The binder covered a mixed surface on an MPN domain-containing protein from Novosphingobium arvoryzae: a helix rich in charged side chains, a protruding loop, and nonpolar residues on neighboring strands. It was a nanobody of 125 residues, numbered here sequentially rather than by an antibody scheme. All structures were computed, and each mutation's effect on binding was predicted computationally, not measured.

Target sequence: MRWTEKKPDFMPADIEAGFRSMGFLECLYVLNKFRSKPVIVLQRSVIDDVNEHLEKRNVEMGGLLLGRVFQDEDCPSDFFVTVEKGVQSSTFSSTSVSLEMSADVWDAAREQGVEGQYVVGWYHSHPNLGAFFSGTDRHTQRSFFNHRHSIGLVIDPIRNERKFFMGPESEELPVEHIVQL

Starting nanobody: QVQLVESGGGSVQAGGSLRLSCAASGNISIIRLMGWFRQGPGKEREGVASINTRSGYTYYTDSVKGRFTISQDNAKNTIYLQMNSLKPEDTAMYFCAGDRGWLGGPLSIEGYDYWGRGTQVTVSS

At the outset, binder R32 in CDR1 and R54 in CDR2 formed salt bridges with target E55. The rest of the CDR2 contacts ran along the target's P157–R159 loop and on to E161, while CDR3 placed W102 and L103 against nonpolar side chains. Each candidate was made from, and compared with, the best design so far, called the parent.

N52R ranked worse than the parent. Binder N52 had hydrogen-bonded to the backbone of target P157 and I158, and the mutant could not be placed reliably. Arginine may be too long to reach those atoms from so close.

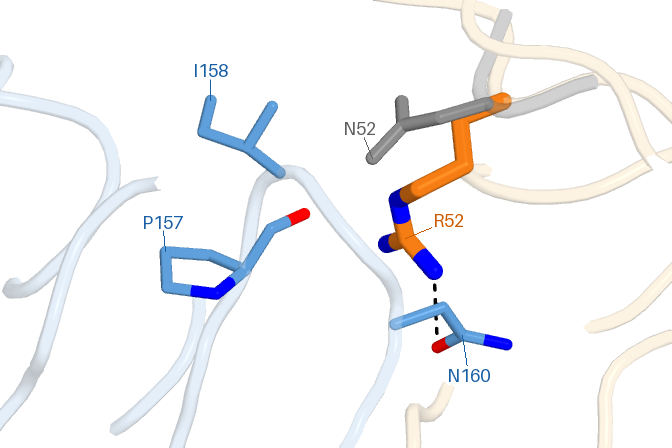
N52R near target P157, I158 and N160, with the old side chain gray, the new one orange and target residues blue. Throughout, dashed lines are the polar contacts of just the one model drawn; the description keeps to bonds found in a majority of the models.

R32N/R100E was disfavored by the calculation. Binder R32 had touched target N51 and paired with E55, while R100 sat near the like-charged target R44. Glutamate might have relieved that repulsion, but asparagine could not keep the salt bridge. With the pose uncertain, their effects could not be separated.

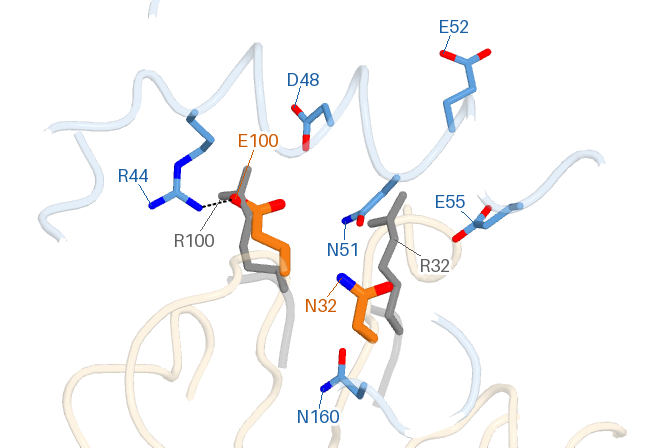
R32N/R100E with target R44, D48, N51 and E55.

With R32K/D99T, computed binding went down. Lysine kept the charge facing target E55, though with shorter reach, and threonine replaced the CDR3 aspartate that hydrogen-bonded to target N160. No dependable complex emerged, and either mutation could have been responsible.

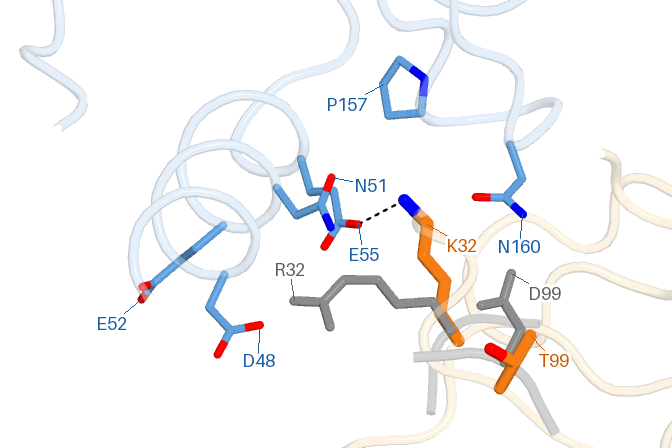
R32K/D99T with target N51, E55 and N160.

W102A outperformed the parent in silico and was carried forward. The tryptophan had lain against target L42, I47, V50, N51, L153, I155, R162 and F164. Alanine kept only the backbone hydrogen bond to R162, while binder D113 gained a salt bridge with target R44. Losing so much contact would usually hurt, so the ring may have fitted poorly or constrained CDR3.

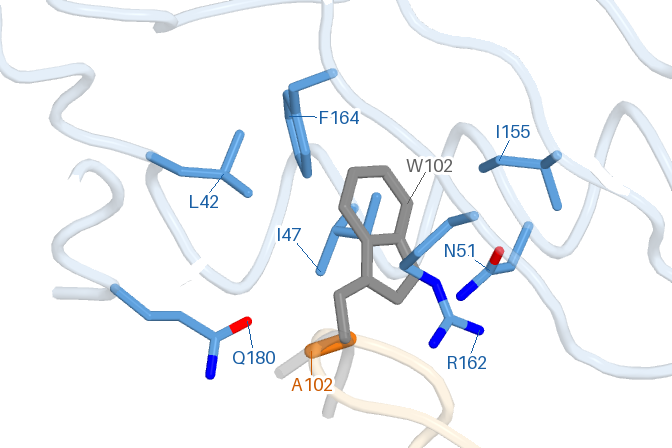
W102A among target L42, I47, I155, R162 and F164.

S55Y weakened the modelled interaction. Binder S55 had rested against target I158 and hydrogen-bonded to its backbone. The mutant's placement was unresolved, but tyrosine would carry its hydroxyl much farther out, probably beyond that partner.

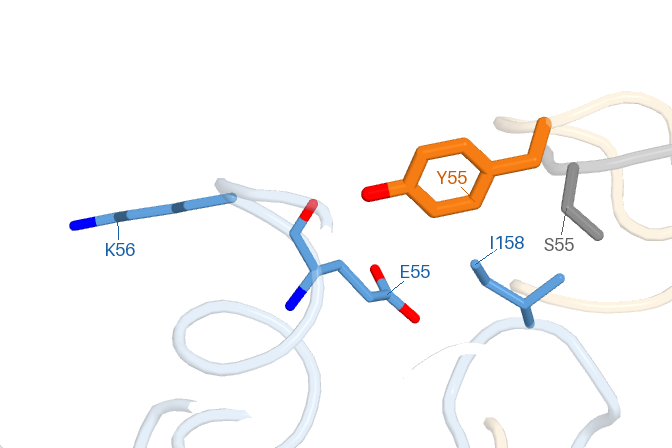
S55Y near target E55, K56 and I158.

N52F ranked far worse. Phenylalanine could not reproduce the asparagine's hydrogen bonds to the target loop backbone, and no credible pose was found. A ring there would plausibly cover polar atoms without satisfying them.

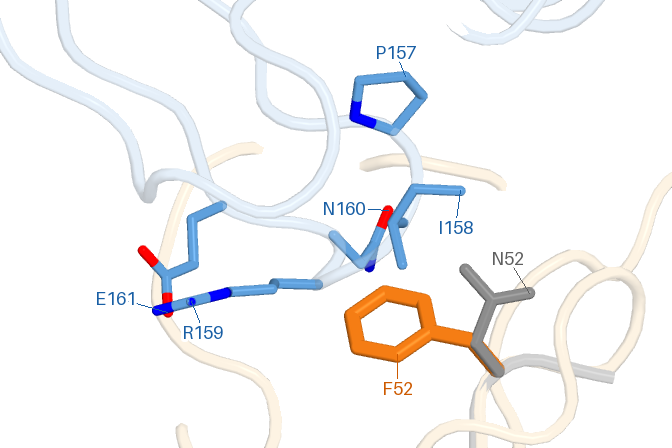
N52F laid onto the parent's pose, beside target P157, I158 and R159.

S55G sent computed binding sharply down and left the complex ill-defined. Glycine removed the side chain that met target I158 and may have loosened CDR2. Taken with S55Y, this suggested that the position needed a side chain, but a small one.

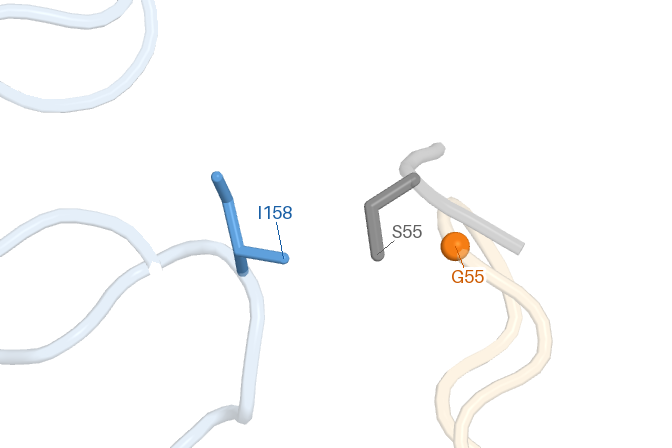
S55G beside target I158.

R100D underperformed in silico. In this parent, binder R100 lay near target R44 but also formed a salt bridge with D48. Aspartate paired with R44 instead, and binder L103 lost contact with target Q180. Removing an apparent repulsion thus brought no benefit, perhaps because the D48 pairing was worth more.

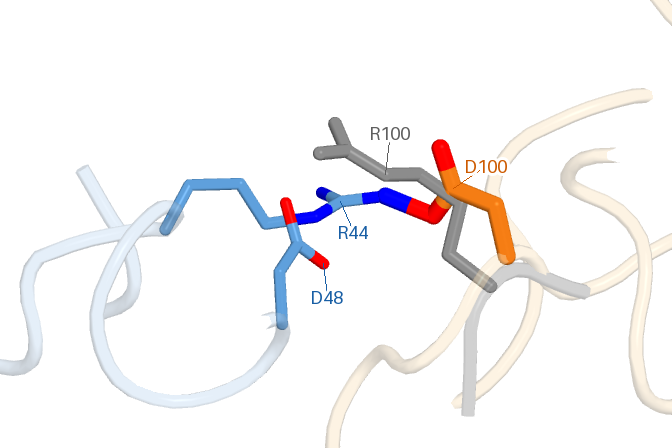
R100D with target R44 and D48.

Y57W/E110A was strongly disfavored. Binder Y57 had leaned on target R159, whereas E110 in CDR3 had no persistent partner. The larger ring may have fitted badly, but the pose was unreliable and an indirect effect of E110A could not be excluded.

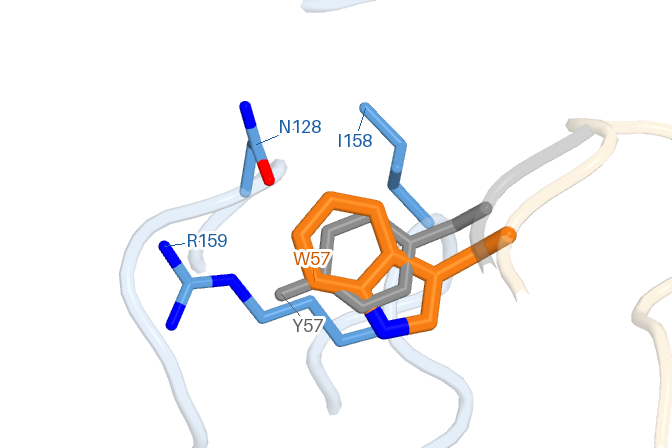
Y57W near target N128, I158 and R159.

Y59E/A102R strengthened the modelled interaction and became the parent. Binder R102 kept the backbone bond to target R162, lay along R44, I47 and Q180, and formed a salt bridge with D48. Binder L103 gained contact with I47, while R100's proximity to R44 and the D113–R44 bridge disappeared. Binder E59 gave up the tyrosine's contacts with target R159 and E161 and sat near E161's like charge. Arginine, with its nonpolar stem and charged tip, seemed the likelier source of the gain despite its own closeness to R44, but neither mutation was tested alone.

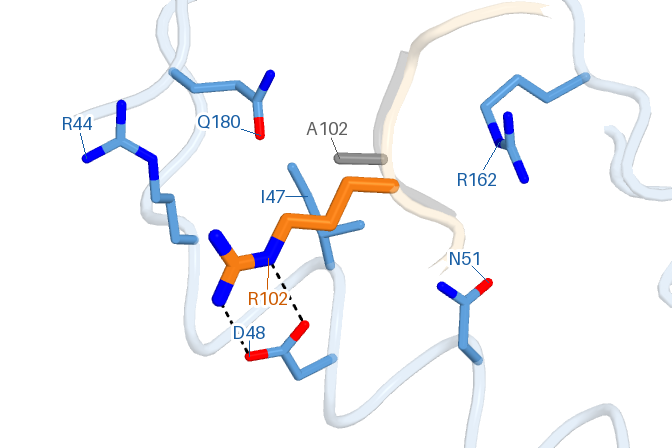
A102R with target R44, I47, D48, R162 and Q180.

Y57Q made the modelled interaction much weaker. The CDR2 tyrosine had covered target I158 and R159, and with glutamine the binder found no convincing position. A flexible amide probably could not replace the flat surface that the ring offered those side chains.

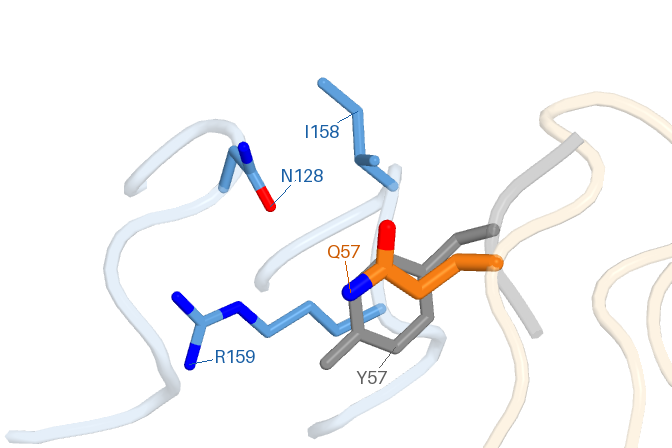
Y57Q near target N128, I158 and R159.

G104I ranked far below the parent. Isoleucine kept glycine's backbone bond to target R162 and added contact with V175 and Q180, while binder N52 gained a hydrogen bond to N160. However, binder G101 lost its backbone bond to R162, R102 lost its contacts along R44 and I47, and R100 again approached R44. The branched side chain apparently gained its contacts by displacing the rest of CDR3.

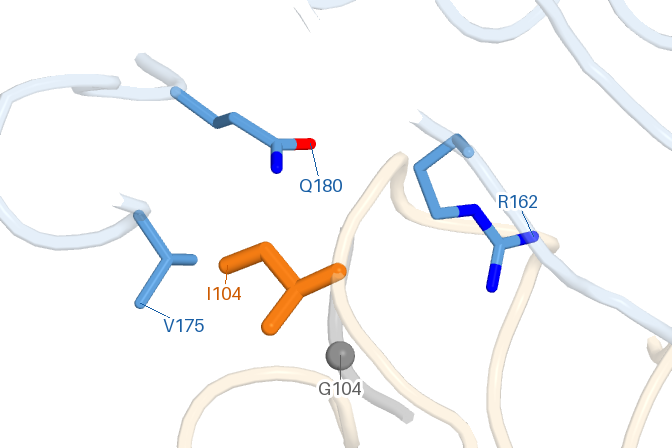
G104I with target R162, V175 and Q180.

For S55V/L103Y, computed binding fell. Valine still touched target I158 but lost the hydrogen bond. Binder L103 had contacted target L42, I47, F164, I178 and Q180; tyrosine kept F164, reached V175 and made hydrogen bonds with R162 and Q180. Binder N52 gained a bond to N160, but R100 moved against R44, and R102 lost its D48 bridge and its contacts along R44 and I47. That disturbance may have outweighed the new bonds, though the valine could also have contributed.

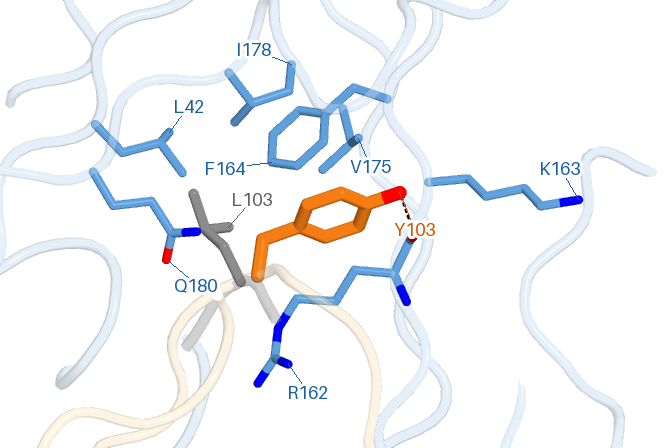
L103Y with target R162, F164, V175, I178 and Q180.

L33Y was favored by the calculation and was kept. The CDR1 leucine had touched only target N160; tyrosine retained that contact, lay against P157 and hydrogen-bonded to its backbone. Binder D99 and P106 also engaged N160, and L103 exchanged I47 for V175, although S55 and R102 lost their backbone-mediated bonds with I158 and R162, respectively. Tyrosine seemed to suit a spot offering both a proline ring to rest on and a backbone partner.

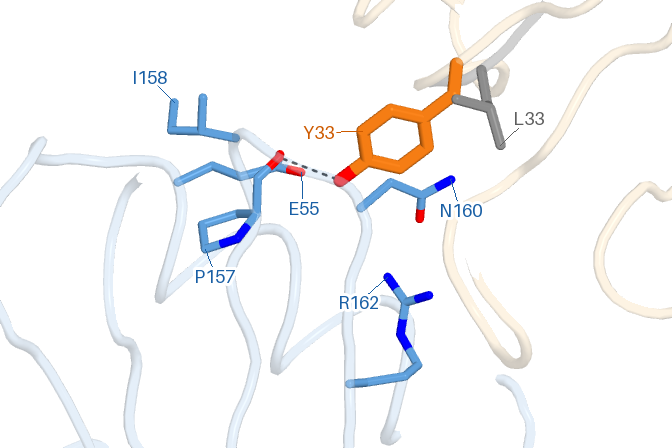
L33Y with target P157, I158 and N160.

N52W underperformed by a wide margin. The asparagine's bonds to target P157 and I158 were still present in the parent, and the mutant gave no trustworthy pose. As with arginine and phenylalanine, a large residue apparently could not stand in for the compact amide.

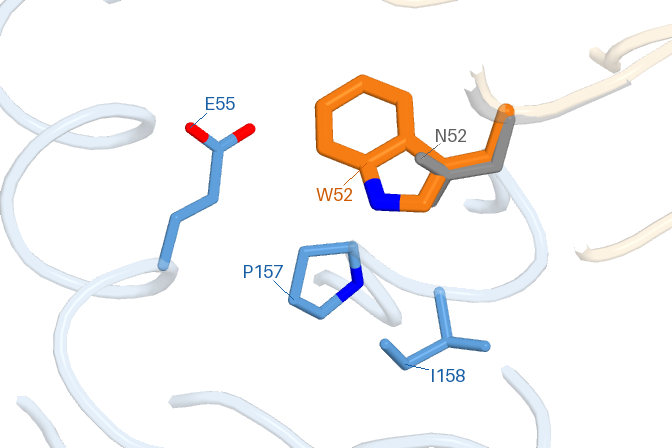
N52W laid onto the parent's pose, near target E55, P157 and I158.

G104D lowered computed binding steeply. Glycine had bonded to target R162 through its backbone, and the mutant's binding mode was undetermined. Since isoleucine had also fared badly, this CDR3 position probably needed glycine's small size or conformational freedom.

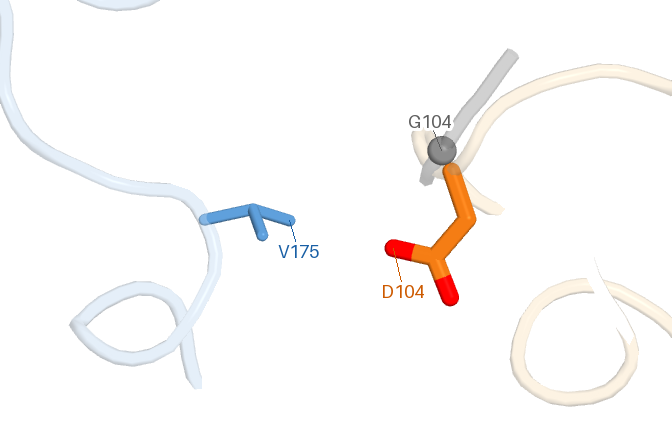
G104D near target V175.

The calculation heavily disfavored R32N/R102M. Together the mutations removed the arginines paired with target E55 and D48, and no reliable complex was obtained. Methionine could mimic arginine's stem but not its charge. Reduced attraction to the acidic helix was a plausible cause, with each mutation's share unknown.

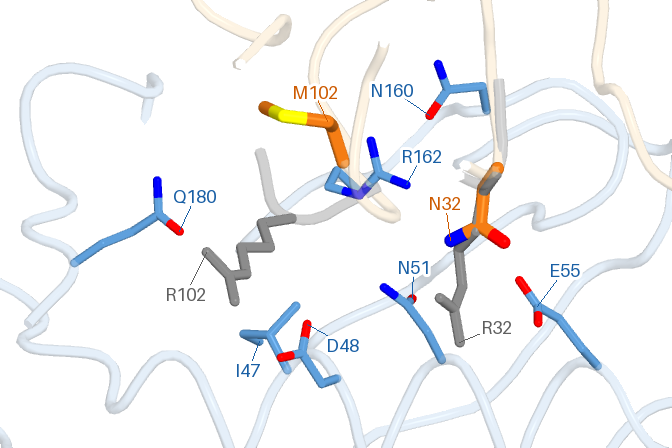
R32N/R102M laid onto the parent's pose, with target I47, D48, N51 and E55.

L107F/S108D ranked better and was retained. Neither CDR3 position touched the target consistently, before or after. Binder L103 lost contact with target V175, and binder E59 again lay near target E161. These contacts did not explain the gain; an effect on the loop's shape was possible but unproven.

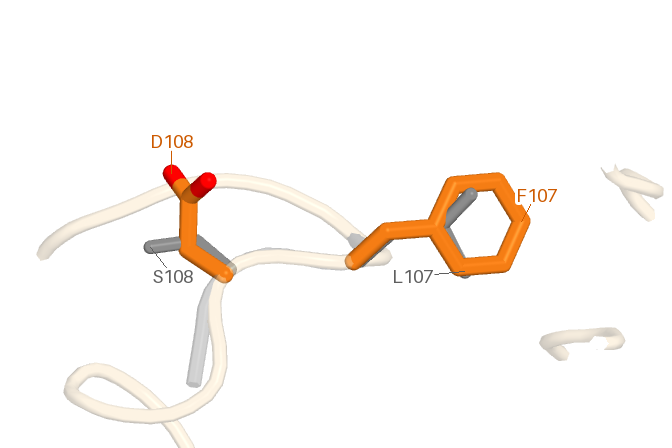
L107F/S108D, with no target residue close enough to be drawn.

This candidate was the best overall. It differed from the start by L33Y/Y59E/W102R/L107F/S108D, ranked far better, and had a confidently predicted interface.

Final nanobody: QVQLVESGGGSVQAGGSLRLSCAASGNISIIRYMGWFRQGPGKEREGVASINTRSGYTEYTDSVKGRFTISQDNAKNTIYLQMNSLKPEDTAMYFCAGDRGRLGGPFDIEGYDYWGRGTQVTVSS

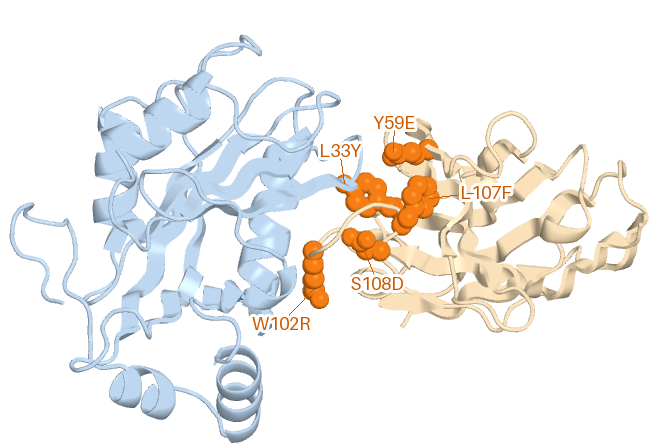
The final complex, with the target pale blue, the binder pale orange and the side chains that differ from the start as orange spheres.

Against the target's helix, the predictions favored positive charge: binder R32 and R54 at E55, and R100 and R102 at D48, even with R44 nearby. The evidence for R32 and R102 came only from paired mutations, and R54 was never varied. Against the P157–R159 loop, they favored close-fitting hydrogen-bonding groups and aromatic faces: binder N52, a small polar residue at 55, and tyrosines at 33 and 57, with D99 bonding to the adjacent target N160. Along the strands, the preferred arrangement had binder G101 and G104 bonding through their backbones to target R162, and L103 resting on F164, I178 and Q180.

The predictions argued against bulk at binder position 52, tyrosine or glycine at 55, glutamine at 57, an acid at 100, tryptophan at 102, and replacing G104. Extra contact at one position did not by itself improve computed binding, particularly when neighboring CDR3 residues lost their hold. The individual value of binder E59, F107 and D108 remained unsettled.